# Recognizing a mixed aromatic and charged surface on a DUF1273 protein

A surface that interleaves aromatic rings with charged side chains poses a double problem. The rings offer nonpolar area to bury, but any charge covered along with them needs a partner to replace its lost water. Here a 93-residue helical minibinder faced such a surface on a bacterial DUF1273 domain-containing protein. All structures were modeled, and every effect on binding is a prediction drawn from them.

Target sequence: MTEAEMRGHRCCFTGHRPEKLLCSKEQITTDLTTAIDNAISDGYRTFISGIAMGVDIWAAQIILEKKTVLSGLHLICALPFPGFGDRWPSQWSDAYREIIAQADLVKSISPAFSYASFQRRNKWMVDHSGRVIAVYNGCSGGTRNTMIYAQQNNVPCILISG

Starting binder: DEEELEEKQKKLAEKVIPALKKLYEEMEENGISYKDIDYGIMYRFLKENIPGLDEDLLDDMMDAIYGVFYDLLKNNEFESADEFYEELKKNLQ

Folding the sequences together gives this model.
């Protein structure tokens, strides 16, 4: 299978950080699950998460849960640099560690921390995906920038109200 | 471009570090634990204490900024705000 064909089976996530979300975690999780189910029905089997606090972690947790009952699903964790979530408060760092321990691939886009690593990671995810699932409410920030990049590169975005 | 964005982020980090020192000073003055400073409280503090804050630039940086702040205070007992400030620079610049 060529990279172009594999890209057509990969879907990545982007979404606002917790403090910018207007919808509850419960509502966002429900909507993410629906969008993931639709992507699976459309032939997507590999999901890429940046494992940032909030949407990225919640989406990864949904994929891991679905892997317990569905075969052929894969989770890729795209970290900006090694150890990305190791220094977070325990509720986030514990989730981060549990996710990367169960992922099918953990890729660090940059070899060490730099501010450029975040955008490199976001671009890498879009460049390797055929669809973006975005949790977005109009706020500026990384999510909007990732959606613009996806549109410029003809990668469809599925929008979830955040 | 990537190089221009990174330079803007580095310049913002230079403003974030003194603001985090100020946050630490206020925590010490008011008996507030680092455990009580969540992501949202820090984000709001930075918005209030950095004039003309570019929230787009801050978004991608926050996971690192908050993590460093939390980790340093969890694992160290600083004798002064200046000592904390020097450790922030080592981790964020």
């Amino acid at each position: 299978m060529t990279e172009a064909e594999m890209r057509g089976h990969r879907c990545c996530f982007t979404g606002h950080r917790p403090e910018k979300l207007l919808c509850s975690k419960e509502q966002i999780t429900t909507d993410l699950t629906t969008a993931i189910d639709n992507a699976i029905s459309d032939g997507y089997r590999t999901f890429i998460s940046g494992i940032a606090m909030g949407v990225d972690i919640w989406a990864a947790q949904i994929i891991l849960e679905k892997k317990t009952v569905l075969s052929g699903l894969h989770l890729i964790c795209a970290l900006p640099f090694p150890g990305f979530g190791d220094r977070w408060p325990s509720q986030w760092s514990d989730a981060y560690r549990e996710i990367i321990a169960q992922a099918d691939l953990v890729k660090s886009i940059s070899p060490a921390f730099s501010y450029a690593s975040f955008q490199r990671r976001n671009k890498w995810m879009v460049d390797h995906s055929g669809r973006v699932i975005a949790v977005y409410n109009g706020c500026s920030g990384g999510t909007r920038n990732t959606m613009i990049y996806a549109q410029q590169n003809n990668v469809p975005c599925i929008l979830i109200s955040g | 471009d990537e190089e221009e964005l990174e330079e803007k982020q580095k310049k913002l980090a230079e403003k974030v570090i003194p603001a985090l020192k100020k946050l630490y000073e206020e925590m010490e003055e008011n008996g507030i634990s680092y455990k009580d400073i969540d992501y949202g409280i820090m984000y709001r503090f930075l918005k209030e204490n950095i004039p003309g804050l570019d929230e787009d630039l801050l978004d991608d940086m926050m996971d690192a900024i908050y993590g460093v702040f939390y980790d340093l205070l969890k694992n160290n007992e600083f004798e002064s705000a200046d000592e904390f400030y020097e450790e922030l620079k080592k981790n964020l610049q």

Each design was compared with its parent, the best binder up to that point.

## Y70R/D71S

Y70R/D71S was strongly disfavored by the calculation. In the parent's third helix, Y70 lay against target W88 and P89, while D71 formed a salt bridge with target R87. The mutant could not be placed reliably. Removing an acid and adding a base beside a target arginine, while giving up an aromatic ring, was a plausible cause.

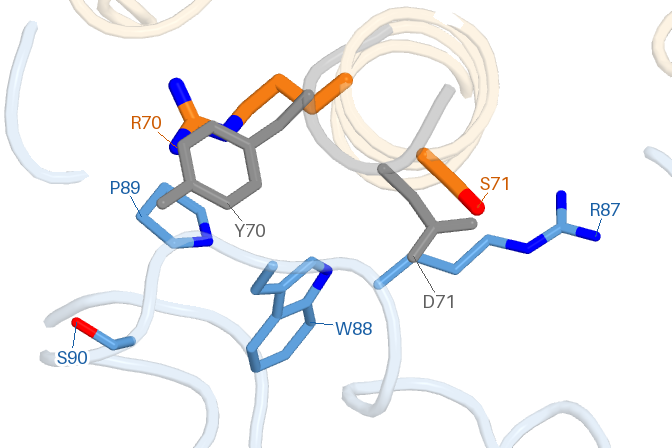
Y70R/D71S near target R87, W88, P89 and S90, with old side chains gray, new ones orange and target residues blue. The close-ups each come from a single predicted structure, whose polar contacts are dashed; the text follows the consensus of the predictions, so the two can differ.

## M61V/G67L

Computed binding fell steeply with M61V/G67L, and no dependable pose emerged. Binder M61 had rested on target Y115, and G67, also in the third helix, had just grazed target R87 and W88. The shorter valine may have lost reach, or leucine may have crowded a close approach that glycine allowed.

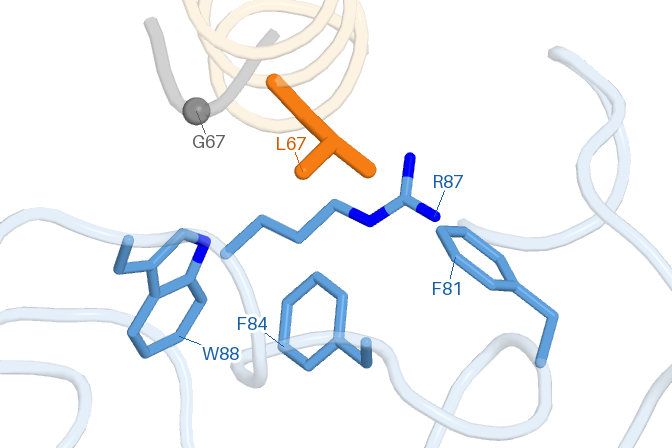
G67L beside target F81, F84, R87 and W88.

## E55L/D71P

E55L/D71P was predicted to destabilize the complex. Leucine lost the faint contact of binder E55 with target K20. Proline gave up the salt bridge to target R87 and met W88 and P89 instead. The binder shifted, gaining some polar contacts but losing packing by E2 and L5 in its first helix. Both the missing charge and proline's poor fit in helices could have contributed.

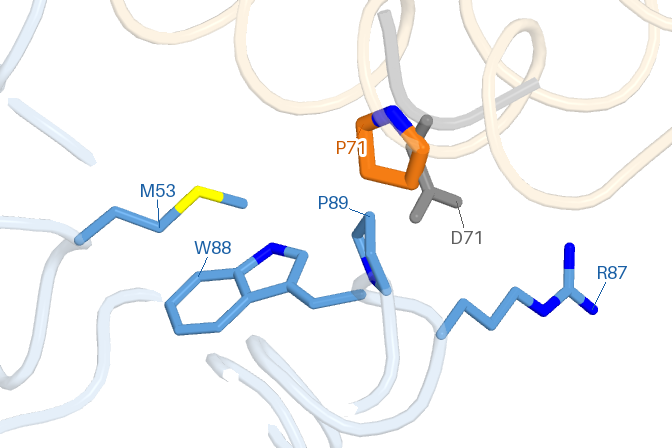
D71P with target M53, R87, W88 and P89, the old binder laid onto the new pose.

## A64T/Y66F

A64T/Y66F was favored by the calculation and became the parent. In the third helix, A64 had touched target F113 and F118, whereas threonine kept only F113. Phenylalanine retained tyrosine's contacts with target M53 and P89, nonpolar partners with little use for a hydroxyl. Binder D63 also gained a hydrogen bond to the backbone of target M53. Neither mutation could be credited separately.

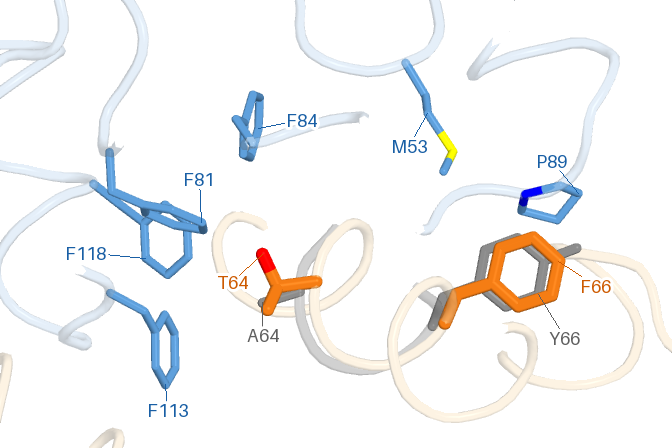
A64T/Y66F among target M53, F81, F84, P89, F113 and F118.

## Q9E/N91Y

Computed binding went down with Q9E/N91Y. Glutamate in the first helix still touched target Y115, but brought a charge to its ring. In the fourth helix, tyrosine replaced the hydrogen bond from N91 to target R87 with simple packing. A salt bridge between binder D60 and target R17 also disappeared, so poorer polar pairing may explain the decline.

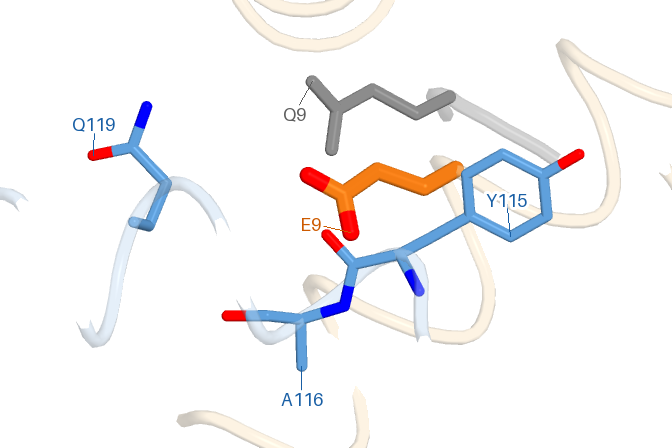
Q9E near target Y115, A116 and Q119.

## E6D/N91T

The calculation disfavored E6D/N91T. Binder E6 had lain against target Y115 and A116, and the shorter aspartate made hydrogen bonds to their backbone. Threonine, however, only brushed target R87 and F113. Losing the hydrogen bond from N91 to R87 may have outweighed the new bonds.

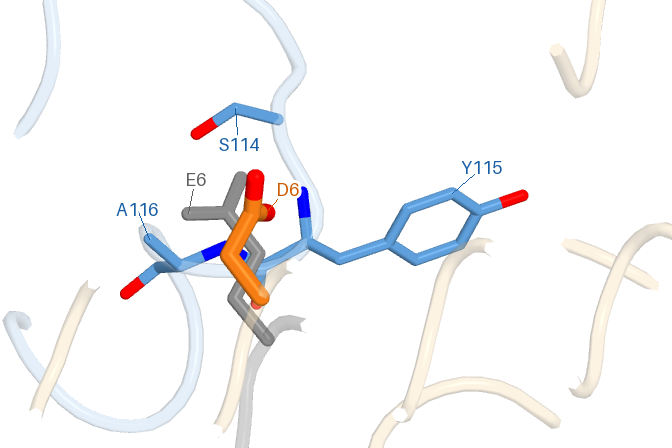
E6D beside target S114, Y115 and A116.

## E55Q/G67A

E55Q/G67A was predicted to destabilize the complex severely, leaving its geometry uncertain. Both parent residues had made only glancing contacts, E55 with target K20 and G67 with target R87 and W88. Even a methyl group may have been too large at binder position 67, although neutralizing E55 could also have mattered.

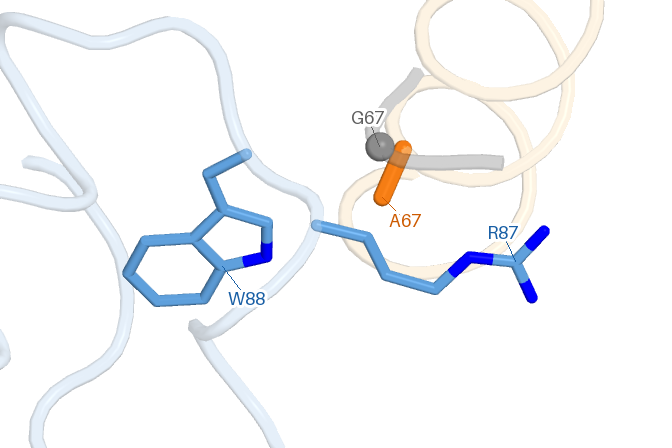
G67A next to target R87 and W88.

## D60E/N91S

D60E/N91S lowered computed binding. The longer acid in the third helix stayed against target F118 but exchanged its salt bridge with target R17 for a hydrogen bond to N122. Serine, like tyrosine and threonine before it, failed to preserve the hydrogen bond from binder N91 to target R87. Binder D59 also lost its bond to the backbone of target G142. Side-chain length appeared to matter for these polar pairings.

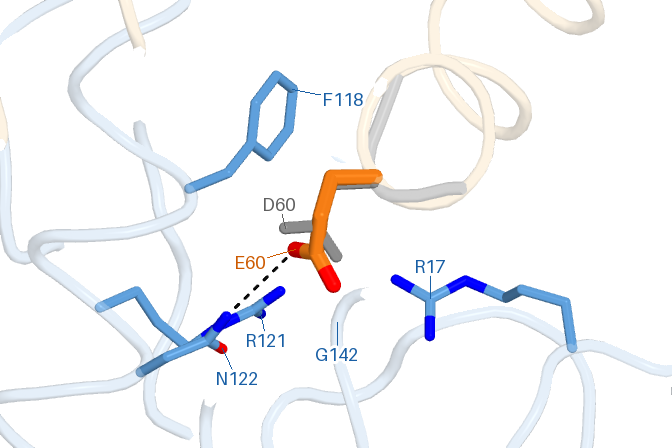
D60E among target R17, F118, R121, N122 and G142.

## D59V/L72I

The calculation went heavily against D59V/L72I and gave no trustworthy pose. Binder D59 had hydrogen-bonded to the backbone of target G142, which valine's side chain cannot do, while L72 had scarcely reached target R87. Losing that polar group was a likely liability, and the two β-branched replacements may also have weakened the third helix.

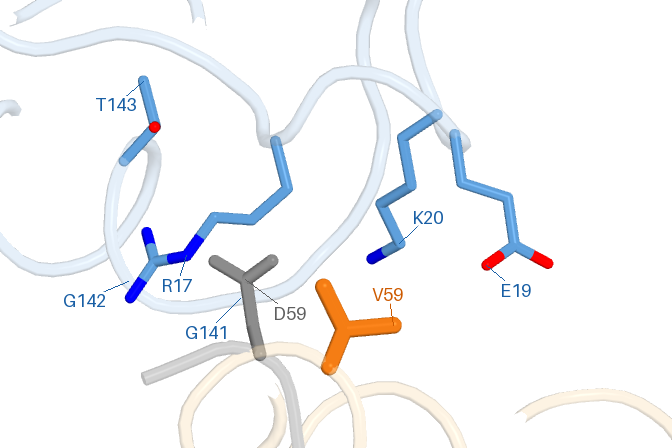
D59V near target R17, E19, K20, G141, G142 and T143.

## Q9M/L46I

Q9M/L46I was predicted to stabilize the complex and was carried forward. Methionine kept glutamine's contact with target Y115, offering a flexible, nonpolar side chain that plausibly suited the ring better. Position 46, in the binder's second helix, had no persistent target contact before or after.

Elsewhere, binder E6 gained hydrogen bonds to the backbone of target Y115 and A116, and E55 formed a salt bridge with target K20. Binder D59 and D60 lost their links to target G142 and R17, respectively. The gain could not be assigned to one change.

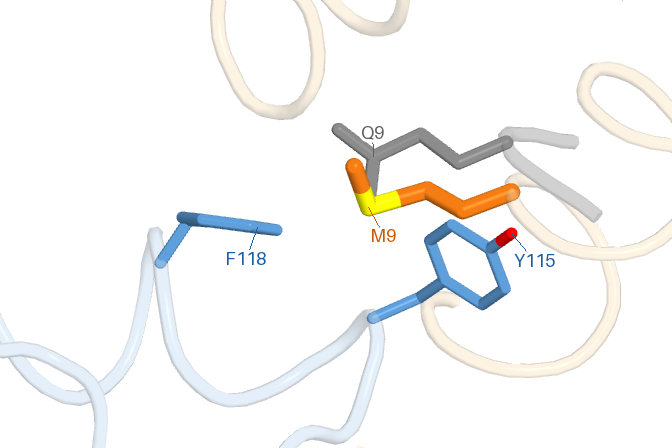
Q9M beside target Y115 and F118.

## M9N/D56K

With M9N/D56K, computed binding dropped sharply. Asparagine still touched target Y115 and added a hydrogen bond to its backbone, but offered less nonpolar surface. At the start of the third helix, D56 had hydrogen-bonded to target S140 and the backbone of G141. Lysine merely lay against target G141 and N145. Its side chain cannot accept hydrogen bonds, which probably made it a poor substitute at this loop.

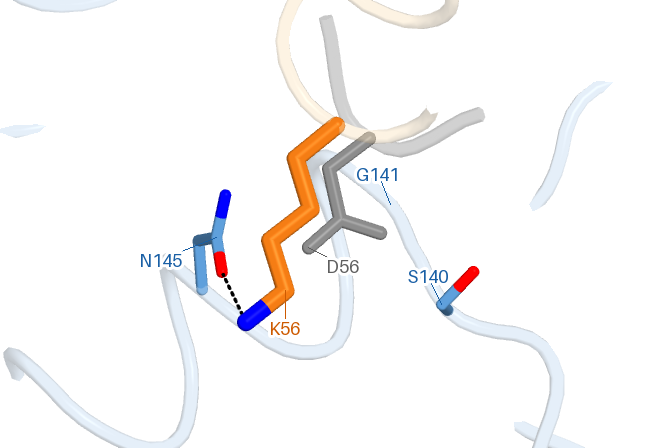
D56K with target S140, G141 and N145.

## I17F/F66L

The calculation favored I17F/F66L, which became the new parent. In the first helix, I17 had no lasting target contact, and phenylalanine just reached target Y115. Leucine at binder position 66 still met target M53 and P89, suggesting that this patch did not require a ring.

Binder Y39 gained contact with target P18, M61 with target F118, and Y70 formed a hydrogen bond to target S90, while binder Y43 let go of target K20. The benefit may have come from this wider adjustment.

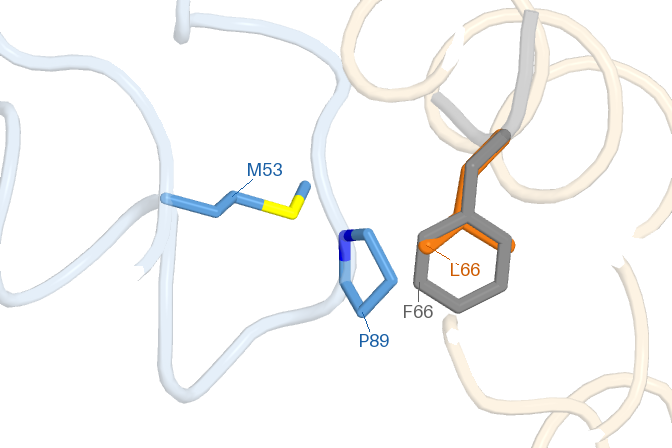
F66L against target M53 and P89.

## E2K/E55K

E2K/E55K was strongly disfavored, and the model found no convincing arrangement. Binder E2, near the amino terminus, had formed a salt bridge with target R120, and E55 had sat at the edge of target K20. Both mutations reversed a charge near a basic residue, making repulsion a reasonable explanation.

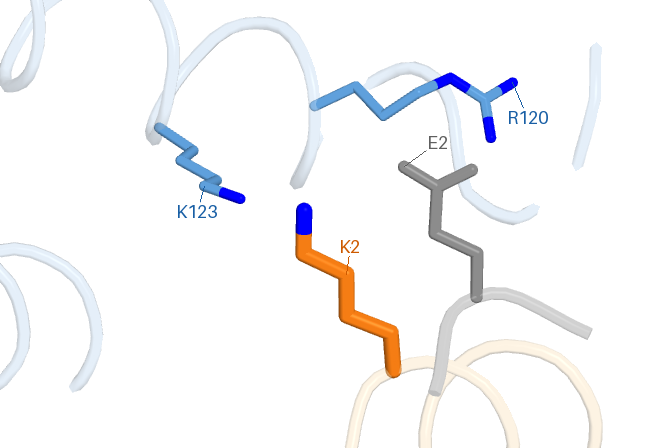
E2K near target R120 and K123.

## E2Y/G67L

A large destabilization was predicted for E2Y/G67L, with no well-defined pose. Tyrosine could not reproduce the salt bridge to target R120. Leucine added bulk where G67 had skimmed target R87, W88 and P89. Every replacement of this glycine had now fared badly, consistent with a tight fit, though each came with another mutation.

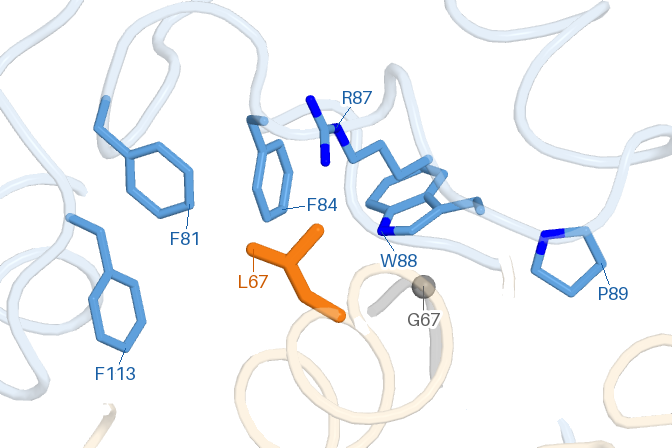
G67L among target F81, F84, R87, W88, P89 and F113.

## E55D/Y70K

Computed binding went far down with E55D/Y70K. Aspartate kept the marginal contact with target K20. Lysine still touched target P89 but lost tyrosine's packing with W88 and its hydrogen bond to S90. Contacts from binder Y39 to target P18 and from binder D63 to target F84 also vanished. As with arginine earlier, a flexible cation seemed a poor replacement for the ring at position 70.

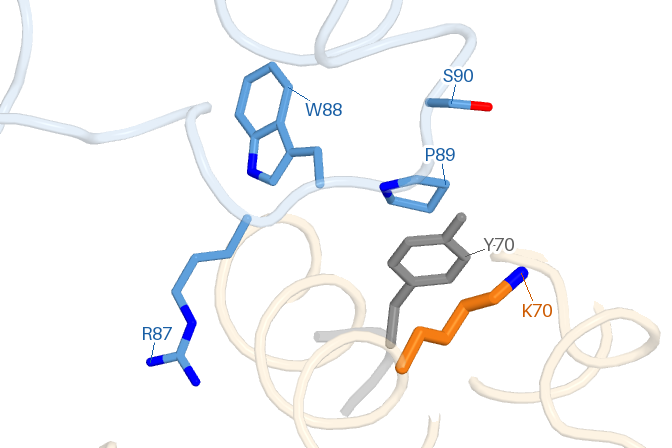
Y70K beside target R87, W88, P89 and S90.

## The resulting binder

The best design combined Q9M/I17F/L46I/A64T/Y66L. The calculation favored it greatly over the starting binder and modeled its interface with confidence.

Final binder: DEEELEEKMKKLAEKVFPALKKLYEEMEENGISYKDIDYGIMYRFIKENIPGLDEDLLDDMMDTILGVFYDLLKNNEFESADEFYEELKKNLQ

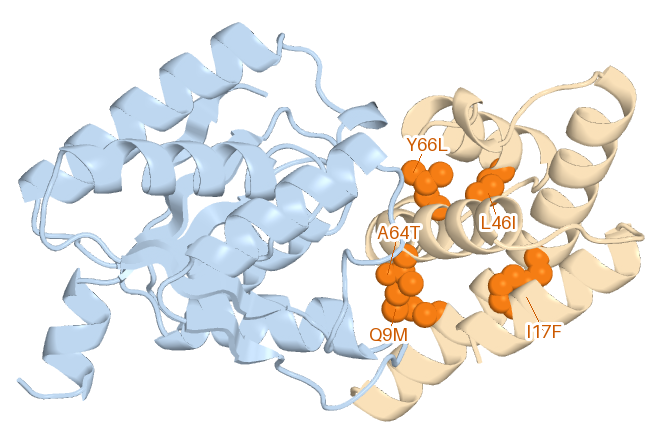
The whole final complex, with the target pale blue, the binder pale orange and side chains that differ from the start as orange spheres.

## What the predictions favor at this site

The predictions favored nonpolar cover for the target's exposed rings. Binder M9 and M61 lay against target Y115, with M61 also reaching F118, and binder T64 and L92 met target F113. A nonpolar side chain at binder position 66, finally leucine, suited target M53 and P89. Tyrosine at position 70 combined packing against target W88 and P89 with a hydrogen bond to S90.

Around these contacts, the favored binder placed acids opposite target bases: E2 at R120, D59 at K20 and D71 at R87. Its R44 paired with target E19. Hydrogen bonds ran from binder D56 to target S140 and G141, from binder N91 to target R87, and from binder E6 and D63 to the target backbone.

The calculations argued against adding any side chain at binder position 67, placing bases at 2, 55, 56 or 70, removing the acids at 59 and 71, or replacing N91. Because mutations were made in pairs, these preferences remain inferences, best supported where different designs agreed.